Substitutions in a nanobody against the cell division protein FtsJ

The surface this nanobody covered on FtsJ, a cell division protein from Paenibacillaceae, consisted of two helical stretches and the loops that followed them. The helices presented aliphatic side chains flanked by glutamates and a tyrosine, while the loops offered a proline, a phenylalanine and exposed backbone groups.

Target sequence: MTNTENKPKIHLYMDDWRPCPEGFALARTGEECLTLLRDCEVGILSLDHEMGPDEPSGSEVAARIVANGTFPKEIYLHTSSEYGRRSMYEILYAGKPEHVILHRDSMPEDVRRRAAAEQSQS

Starting nanobody: EVQLQASGGGLVQAGGSLRLSCAASGSVSSILAMAWYRQSPGKERELVAKSAGIFKNYADSVKGRFTISNDAAKNTVDLQMNSLKPEDTAVYYCNAVKLYRSGGDLLVSNVWGQGTQVTVSS

Predicted starting complex, target first:
Amino acid sequence: MTNTENKPKIHLYMDDWRPCPEGFALARTGEECLTLLRDCEVGILSLDHEMGPDEPSGSEVAARIVANGTFPKEIYLHTSSEYGRRSMYEILYAGKPEHVILHRDSMPEDVRRRAAAEQSQS
Amino acid sequence: EVQLQASGGGLVQAGGSLRLSCAASGSVSSILAMAWYRQSPGKERELVAKSAGIFKNYADSVKGRFTISNDAAKNTVDLQMNSLKPEDTAVYYCNAVKLYRSGGDLLVSNVWGQGTQVTVSS
Repeated sequence: MTNTENKPKIHLYMDDWRPCPEGFALARTGEECLTLLRDCEVGILSLDHEMGPDEPSGSEVAARIVANGTFPKEIYLHTSSEYGRRSMYEILYAGKPEHVILHRDSMPEDVRRRAAAEQSQS
Repeated sequence: EVQLQASGGGLVQAGGSLRLSCAASGSVSSILAMAWYRQSPGKERELVAKSAGIFKNYADSVKGRFTISNDAAKNTVDLQMNSLKPEDTAVYYCNAVKLYRSGGDLLVSNVWGQGTQVTVSS
């Protein structure tokens, strides 16, 4: 039995190899990312597309977010793959509610600093 | 492949109601979202309402008057149009956004139904 009334509030970074930004929880796989989206209140989610061999790509994770309805408040895409960026964006855009903010690009530095400051204050 | 069949259009007096229905057939499990668009003569096709998972989005001009609903068991999406106005006169199109794979890539494409005329008089 899950208690959802007091879900942890986090920022989430999904990447199979890059260092996690300060103030973010890390998901090294798509399944970890989806679990955290289900079990936590996620403010910022930053997604990569390339997740390594035999792992769901960021596009597959995006499709699962839409299917499950487990959106964060705000989404950034930090992939260097133009295909991956377009694919994730198009999937998320098609499925997102109006209040979810979707960006095509990676987090700007000021956003990362604000997220780090927010978590250190809580 | 996904095929879309739209129905329910017609002539109605201002203040009246119509219900449009869109039935999807074929590989319907690949559908990410379904929507209704409309196009008036001399204007671009515009989004009227979209259903993706549990989320529904509406154009500002129809909020409070139109309701999109879906029946997953029948693979249908309906548009209930109440308090119709002459400016709602248009050809209405059902749209589905579907996922597909090509060479290991996860891609998005749009499928369109044939238009159905809605005419709102005086």

In the starting model, the binder's CDR3 lay across both helices, CDR1 added a leucine against them, and CDR2 met the loops. All structures and binding effects described here were computed, and none was measured. Each mutant was made from the template, meaning the best design up to that point. Target residues are identified as such, and all other residues belong to the binder.

1. The first mutant combined A52N and F55I in CDR2. Ala52 had rested on target Gly95, and Phe55 on target Gly69, Phe71 and Pro97. The pair was predicted to destabilize the complex and was dropped. Asn52 hydrogen bonded to the backbone of target Val66 instead of touching Gly95, while Ile55 kept the phenylalanine's partners. Losing the close fit of alanine against glycine may have mattered, but the two substitutions were not separated.

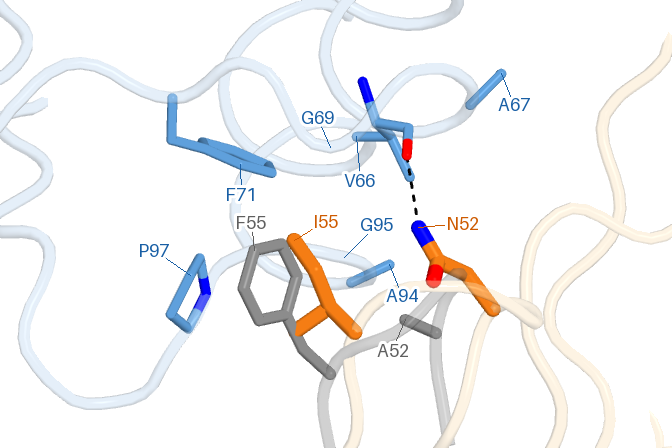
F55I and A52N near target Val66, Gly69, Phe71, Gly95 and Pro97, with old side chains in gray, new ones in orange and target residues in blue. The close-ups each come from a single predicted structure, whose polar contacts are dashed; some don't hold up in repeat predictions, and the text doesn't count them.

2. N57R and V108F came next. Asn57 in CDR2 had hydrogen bonded to the backbone of target Lys96 and touched target Glu98, and Val108 in CDR3 had lain against target Glu90 and Ile91. The calculation strongly disfavored this mutant. No reliable binding pose emerged, so crowding by either larger side chain was only a possible explanation.

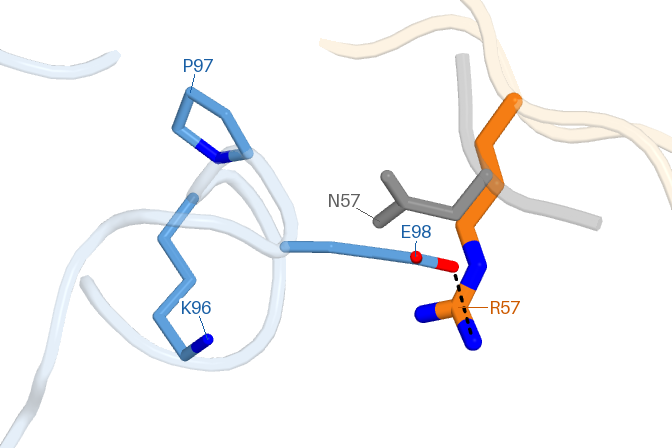
N57R beside target Lys96, Pro97 and Glu98.

3. N57D alone put a negative charge in place of the amide that had contacted target Lys96 and Glu98. Predicted affinity was essentially unchanged, and the template stayed as it was. Asp57 hydrogen bonded to the backbone of target Glu98, and binder Lys50 picked up the backbone of target Lys96. Repulsion from the nearby glutamate side chain may have offset any benefit.

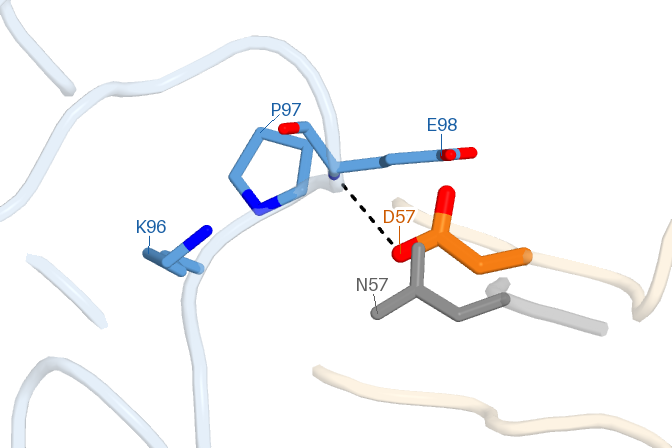
N57D with target Lys96, Pro97 and Glu98.

4. F55W enlarged the ring that had covered target Gly69, Phe71 and Pro97. This was predicted to stabilize the complex, and the mutant became the template. Trp55 retained those contacts, reached target His99 and hydrogen bonded to the backbone of target Gly69. Unlike phenylalanine, tryptophan has an NH donor, which probably suited a loop with an available carbonyl.

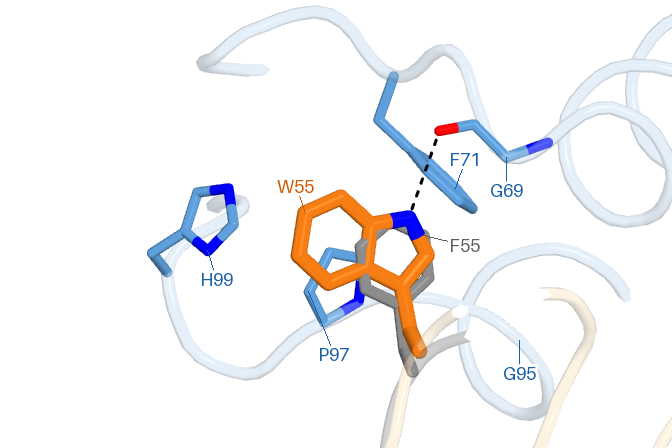
F55W among target Gly69, Phe71, Pro97 and His99.

5. A33V, S102A and V108I were made together. Ala33 in CDR1 had only grazed target Ala94, Ser102 had no lasting contact, and Val108 had touched target Glu90 and Ile91. Predicted affinity increased, and all three were carried forward. Val33 sat against target Ala94, Ile108 kept the valine's partners, and Ala102 stayed free of the target. Nearby, Leu99 gained target Ala63, while Leu32 lost target Ile91 and Val97 lost target Ala94. Slightly larger aliphatic groups may have filled the space over the helices better, although no single substitution could be credited.

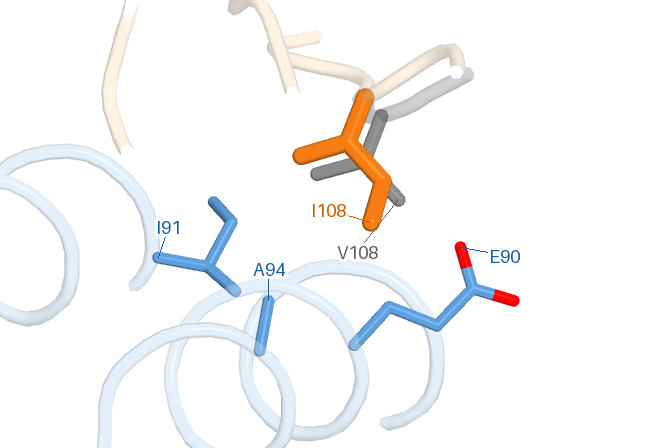
V108I against target Glu90, Ile91 and Ala94.

6. L32W and I108H replaced two aliphatic residues with rings. Leu32 had contacted target Val66, and Ile108 had contacted target Glu90 and Ile91. The combination was expected to hurt considerably, and the binder could not be placed with confidence. Rigid rings may have fitted poorly against the helices, and histidine also brought polarity to a hydrophobic contact.

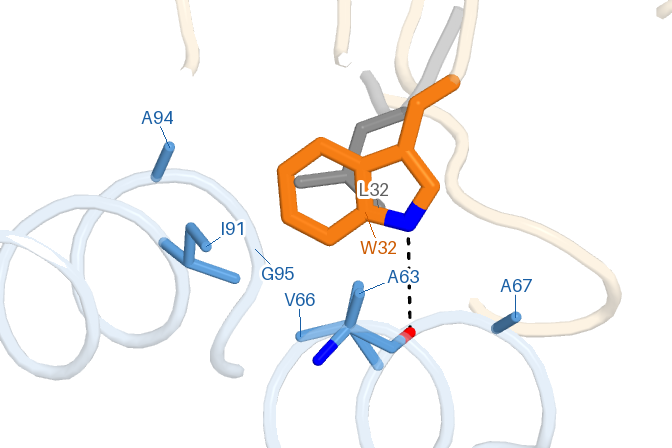
L32W near target Ala63, Val66, Ile91 and Ala94.

7. This mutant carried L32D, I54M and L107I. Leu32 had leaned on target Val66, Ile54 had brushed target Asn68 and Gly69, and Leu107 had lain on target Tyr83. Predicted affinity fell sharply, with no dependable pose to inspect. The cost of burying a carboxylate beside a valine made Asp32 a plausible cause, though the other substitutions could have contributed.

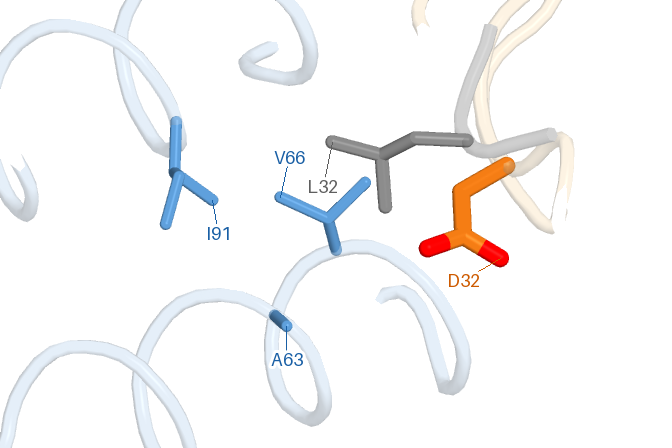
L32D facing target Ala63, Val66 and Ile91.

8. L99S, R101I and L107M all fell in CDR3. Leu99 had touched target Ala63 and Ile91, Arg101 had formed a salt bridge with target Glu60, and Leu107 had met target Tyr83. The set was predicted to destabilize the complex greatly. Met107 still reached the tyrosine, but neither Ser99 nor Ile101 held a contact, and Leu32 came away from target Val66. Removing both the salt bridge and a hydrophobic link between the helices probably accounted for much of the loss.

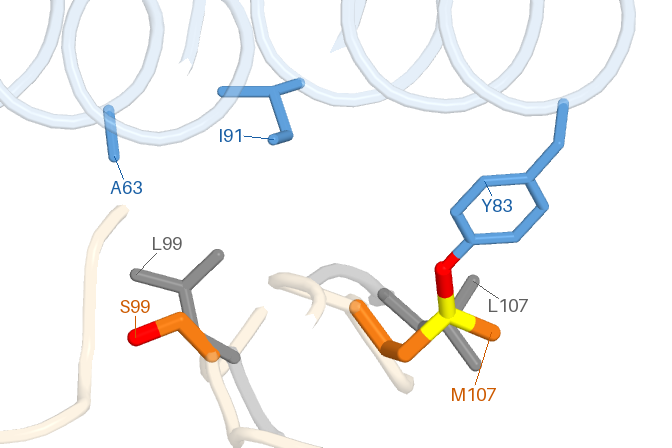
L99S and L107M with target Ala63, Tyr83 and Ile91.

9. I108W changed only the isoleucine lying against target Glu90 and Ile91. It was heavily disfavored by the calculation. Trp108 kept both partners and even hydrogen bonded to the glutamate, while Leu99 lost target Ala63 and Val97 regained target Ala94. The bulky indole may have shifted the neighboring CDR3 packing, at a cost that one new hydrogen bond could not repay.

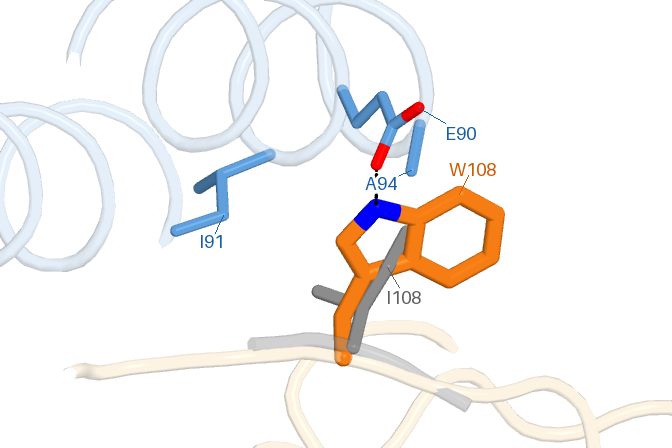
I108W beside target Glu90, Ile91 and Ala94.

10. G53D, L107K and I108K introduced three charges. Gly53 had lightly touched target Val66 and Ala67, Leu107 had contacted target Tyr83, and Ile108 had covered target Glu90 and Ile91. A large decrease in affinity was predicted, and no trustworthy pose was found. Although lysine could in principle pair with target Glu90, stripping water from charged groups at mostly nonpolar sites was probably too costly.

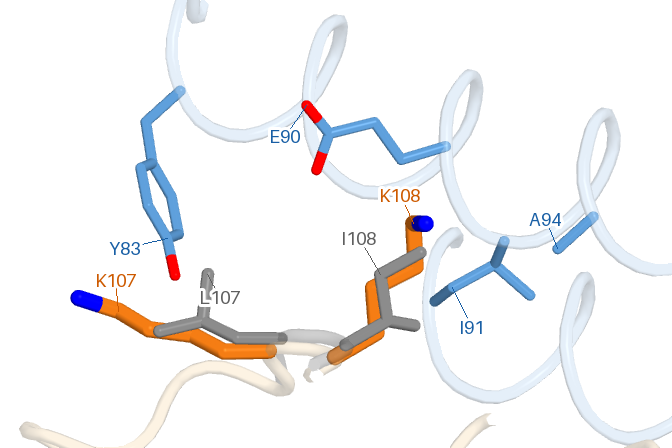
I108K and L107K near target Tyr83, Glu90 and Ile91.

11. L32P, N57D and L107Y altered all three CDRs. Leu32 had met target Val66, Asn57 target Lys96 and Glu98, and Leu107 target Tyr83. This mutant was expected to hurt binding substantially. Pro32 and Tyr107 kept their predecessors' partners, and Asp57 touched target Pro97 and bonded to the backbone of target Glu98, close to its negative charge. The contacts did not explain so large a loss. Since N57D had been neutral earlier, backbone restriction by proline or the bulk of tyrosine seemed likelier causes.

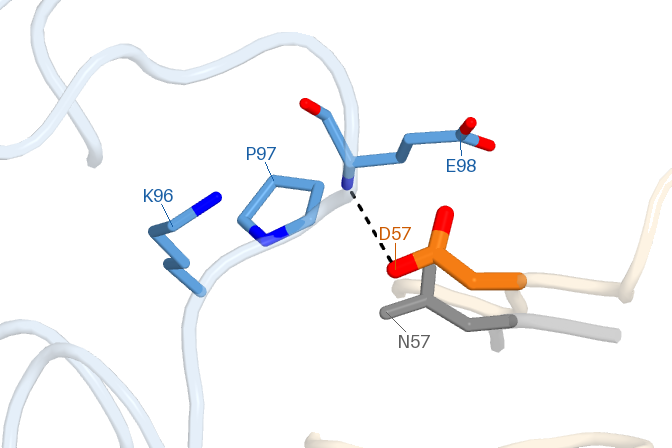
N57D alongside target Lys96, Pro97 and Glu98.

12. L32Y and V33W placed aromatics side by side in CDR1, where Leu32 had contacted target Val66 and Val33 had contacted target Ala94. The pair was predicted to be strongly destabilizing. The model gave no convincing placement, perhaps because there was too little room for both rings against the helices.

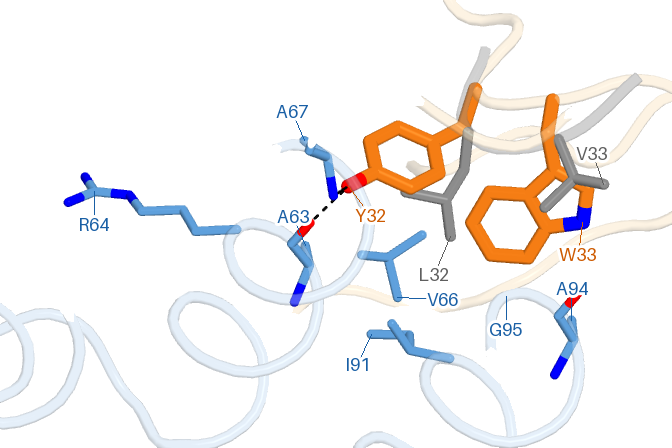
L32Y and V33W facing target Ala63, Val66, Ile91 and Ala94.

13. K56T replaced a CDR2 lysine that had made no persistent contact with the target. The calculation was indifferent to it, and the template kept Lys56. Thr56 also stayed off the target, which probably explained the tolerance. Elsewhere, Asn57 bonded to the backbone of target Glu98 and Val97 touched target Ala94, without evident benefit.

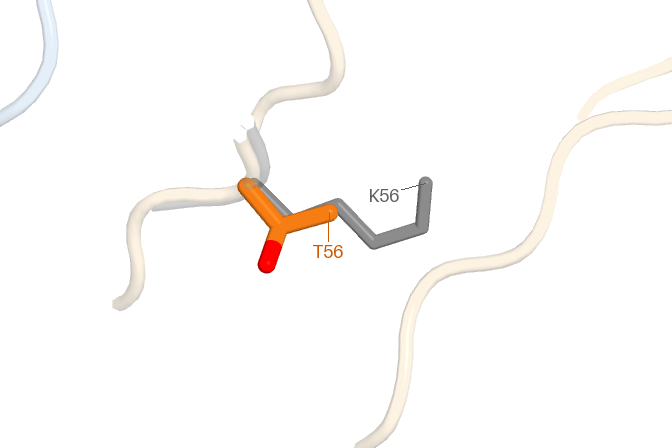
K56T, with no target residue close enough to be drawn.

14. N57D was tried alone again, now on the template containing Trp55, where Asn57 had bonded to the backbone of target Lys96 and touched target Glu98. Predicted affinity stayed about level, and the substitution was not kept. Asp57 lay against target Pro97 and bonded to the backbone of target Glu98, apparently an even exchange of one backbone interaction for another.

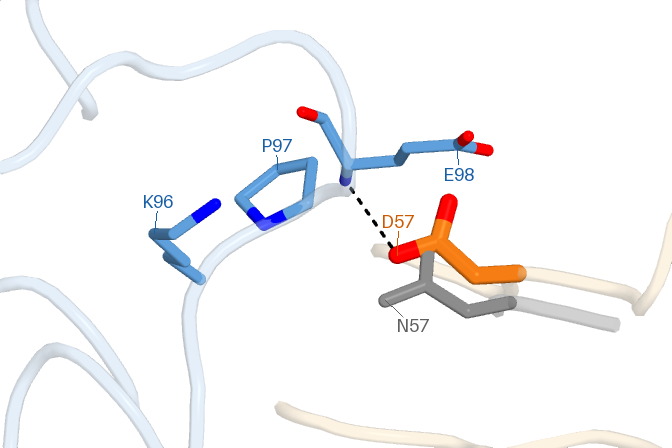
N57D next to target Lys96, Pro97 and Glu98.

15. Y100F removed the hydroxyl from a CDR3 tyrosine with no regular target partner. It was expected neither to help nor to hurt, and Tyr100 was retained. Phe100 likewise made no lasting contact, suggesting that the hydroxyl mattered little even though both neighboring residues engaged the target.

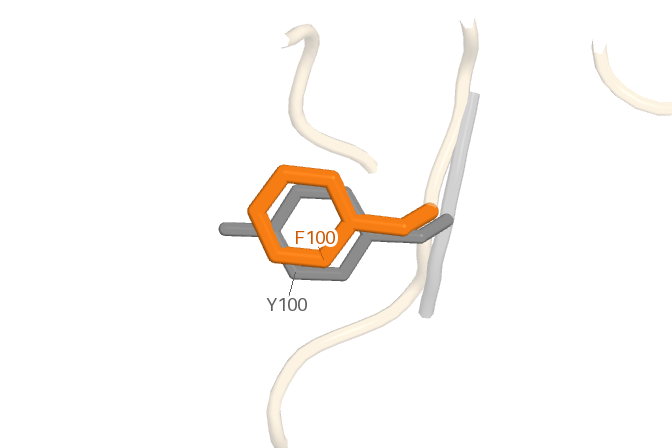
Y100F, with no target residue near enough to appear.

16. W55N was paired with N57D. Trp55 had covered target Gly69, Phe71, Pro97 and His99 and bonded to the glycine's backbone, while Asn57 had engaged target Lys96 and Glu98. The calculation favored the pair, which became the template. Asn55 preserved the hydrogen bond and the contacts with target Gly69 and Pro97, and Asp57 behaved as in mutant 14. Ile54 also settled onto target Gly69, and Val97 onto target Ala94. Because N57D alone had been neutral on this template, the gain seemed to require W55N, possibly in cooperation with it. A compact donor may have let CDR2 sit closer to the loop.

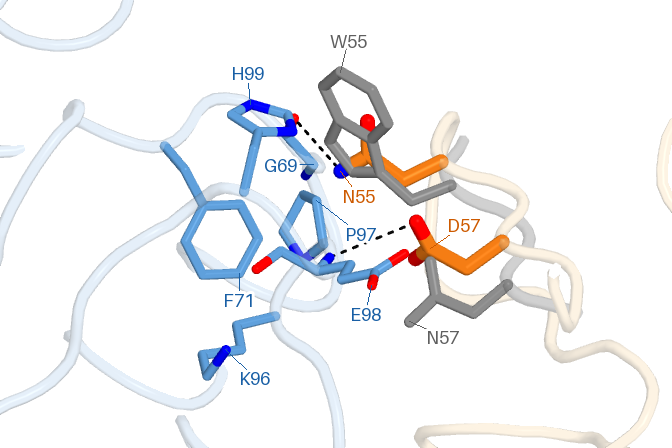
W55N and N57D among target Gly69, Phe71, Pro97 and Glu98.

17. V33L and N55Y enlarged two side chains. Val33 had rested on target Ala94, and Asn55 had bonded to target Gly69 and touched target Pro97. Predicted affinity decreased steeply. Leu33 still met the alanine, but Tyr55 kept only the proline, and Ile54 also left target Gly69. Losing the hold on this glycine was a likely cause, though crowding by Leu33 could not be excluded.

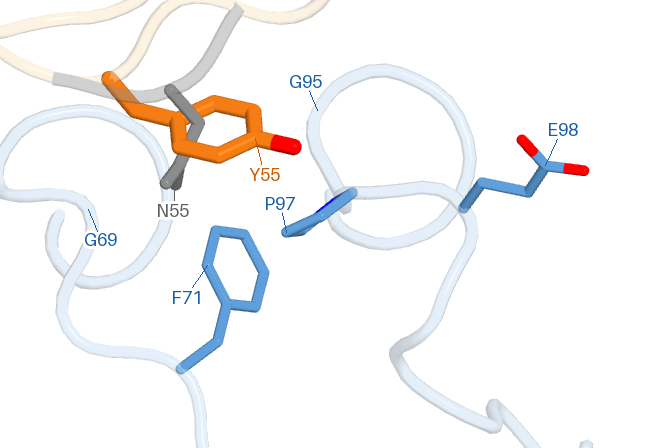
N55Y near target Gly69, Phe71 and Pro97.

The best design overall was mutant 16, which carried A33V, F55N, N57D, S102A and V108I relative to the starting nanobody. The calculation favored it over the start by a wide margin, and its interface was modelled with confidence.

Final nanobody: EVQLQASGGGLVQAGGSLRLSCAASGSVSSILVMAWYRQSPGKERELVAKSAGINKDYADSVKGRFTISNDAAKNTVDLQMNSLKPEDTAVYYCNAVKLYRAGGDLLISNVWGQGTQVTVSS

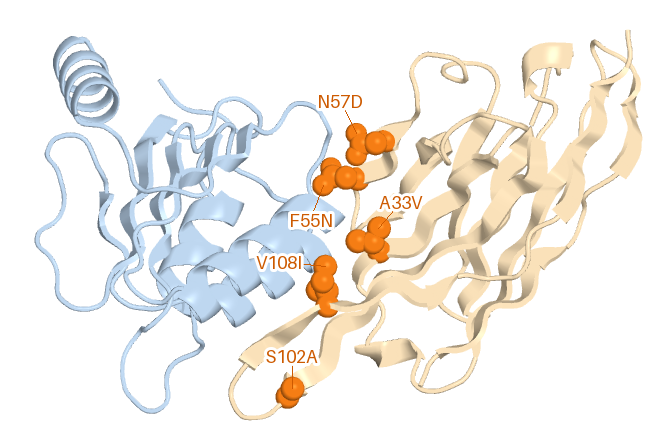
The whole final complex, with the target in pale blue, the binder in pale orange and side chains that differ from the start as orange spheres.

Over the target helices, the predictions favored medium-sized aliphatic side chains: Leu32 on target Val66, Val33 on target Ala94, and Leu99, Leu106 and Ile108 around target Ile91. The best design also kept the salt bridge from Arg101 to target Glu60. Tryptophan at binder position 108 was strongly disfavored on its own. Mutants with rings or charges at 32 or 108, or with Leu99 and Arg101 removed together, also fared badly, although those results came from combined substitutions.

Along the target loops, the predictions favored hydrogen bonds to the backbone. Binder position 55 did best with a donor able to reach target Gly69, either tryptophan or, alongside Asp57, asparagine. Lys50 held the backbone of target Ala94 and Lys96, and position 57 accepted asparagine or aspartate. On these predictions, a binder for this surface should keep those backbone bonds and avoid bulky rings or buried charge against the helices.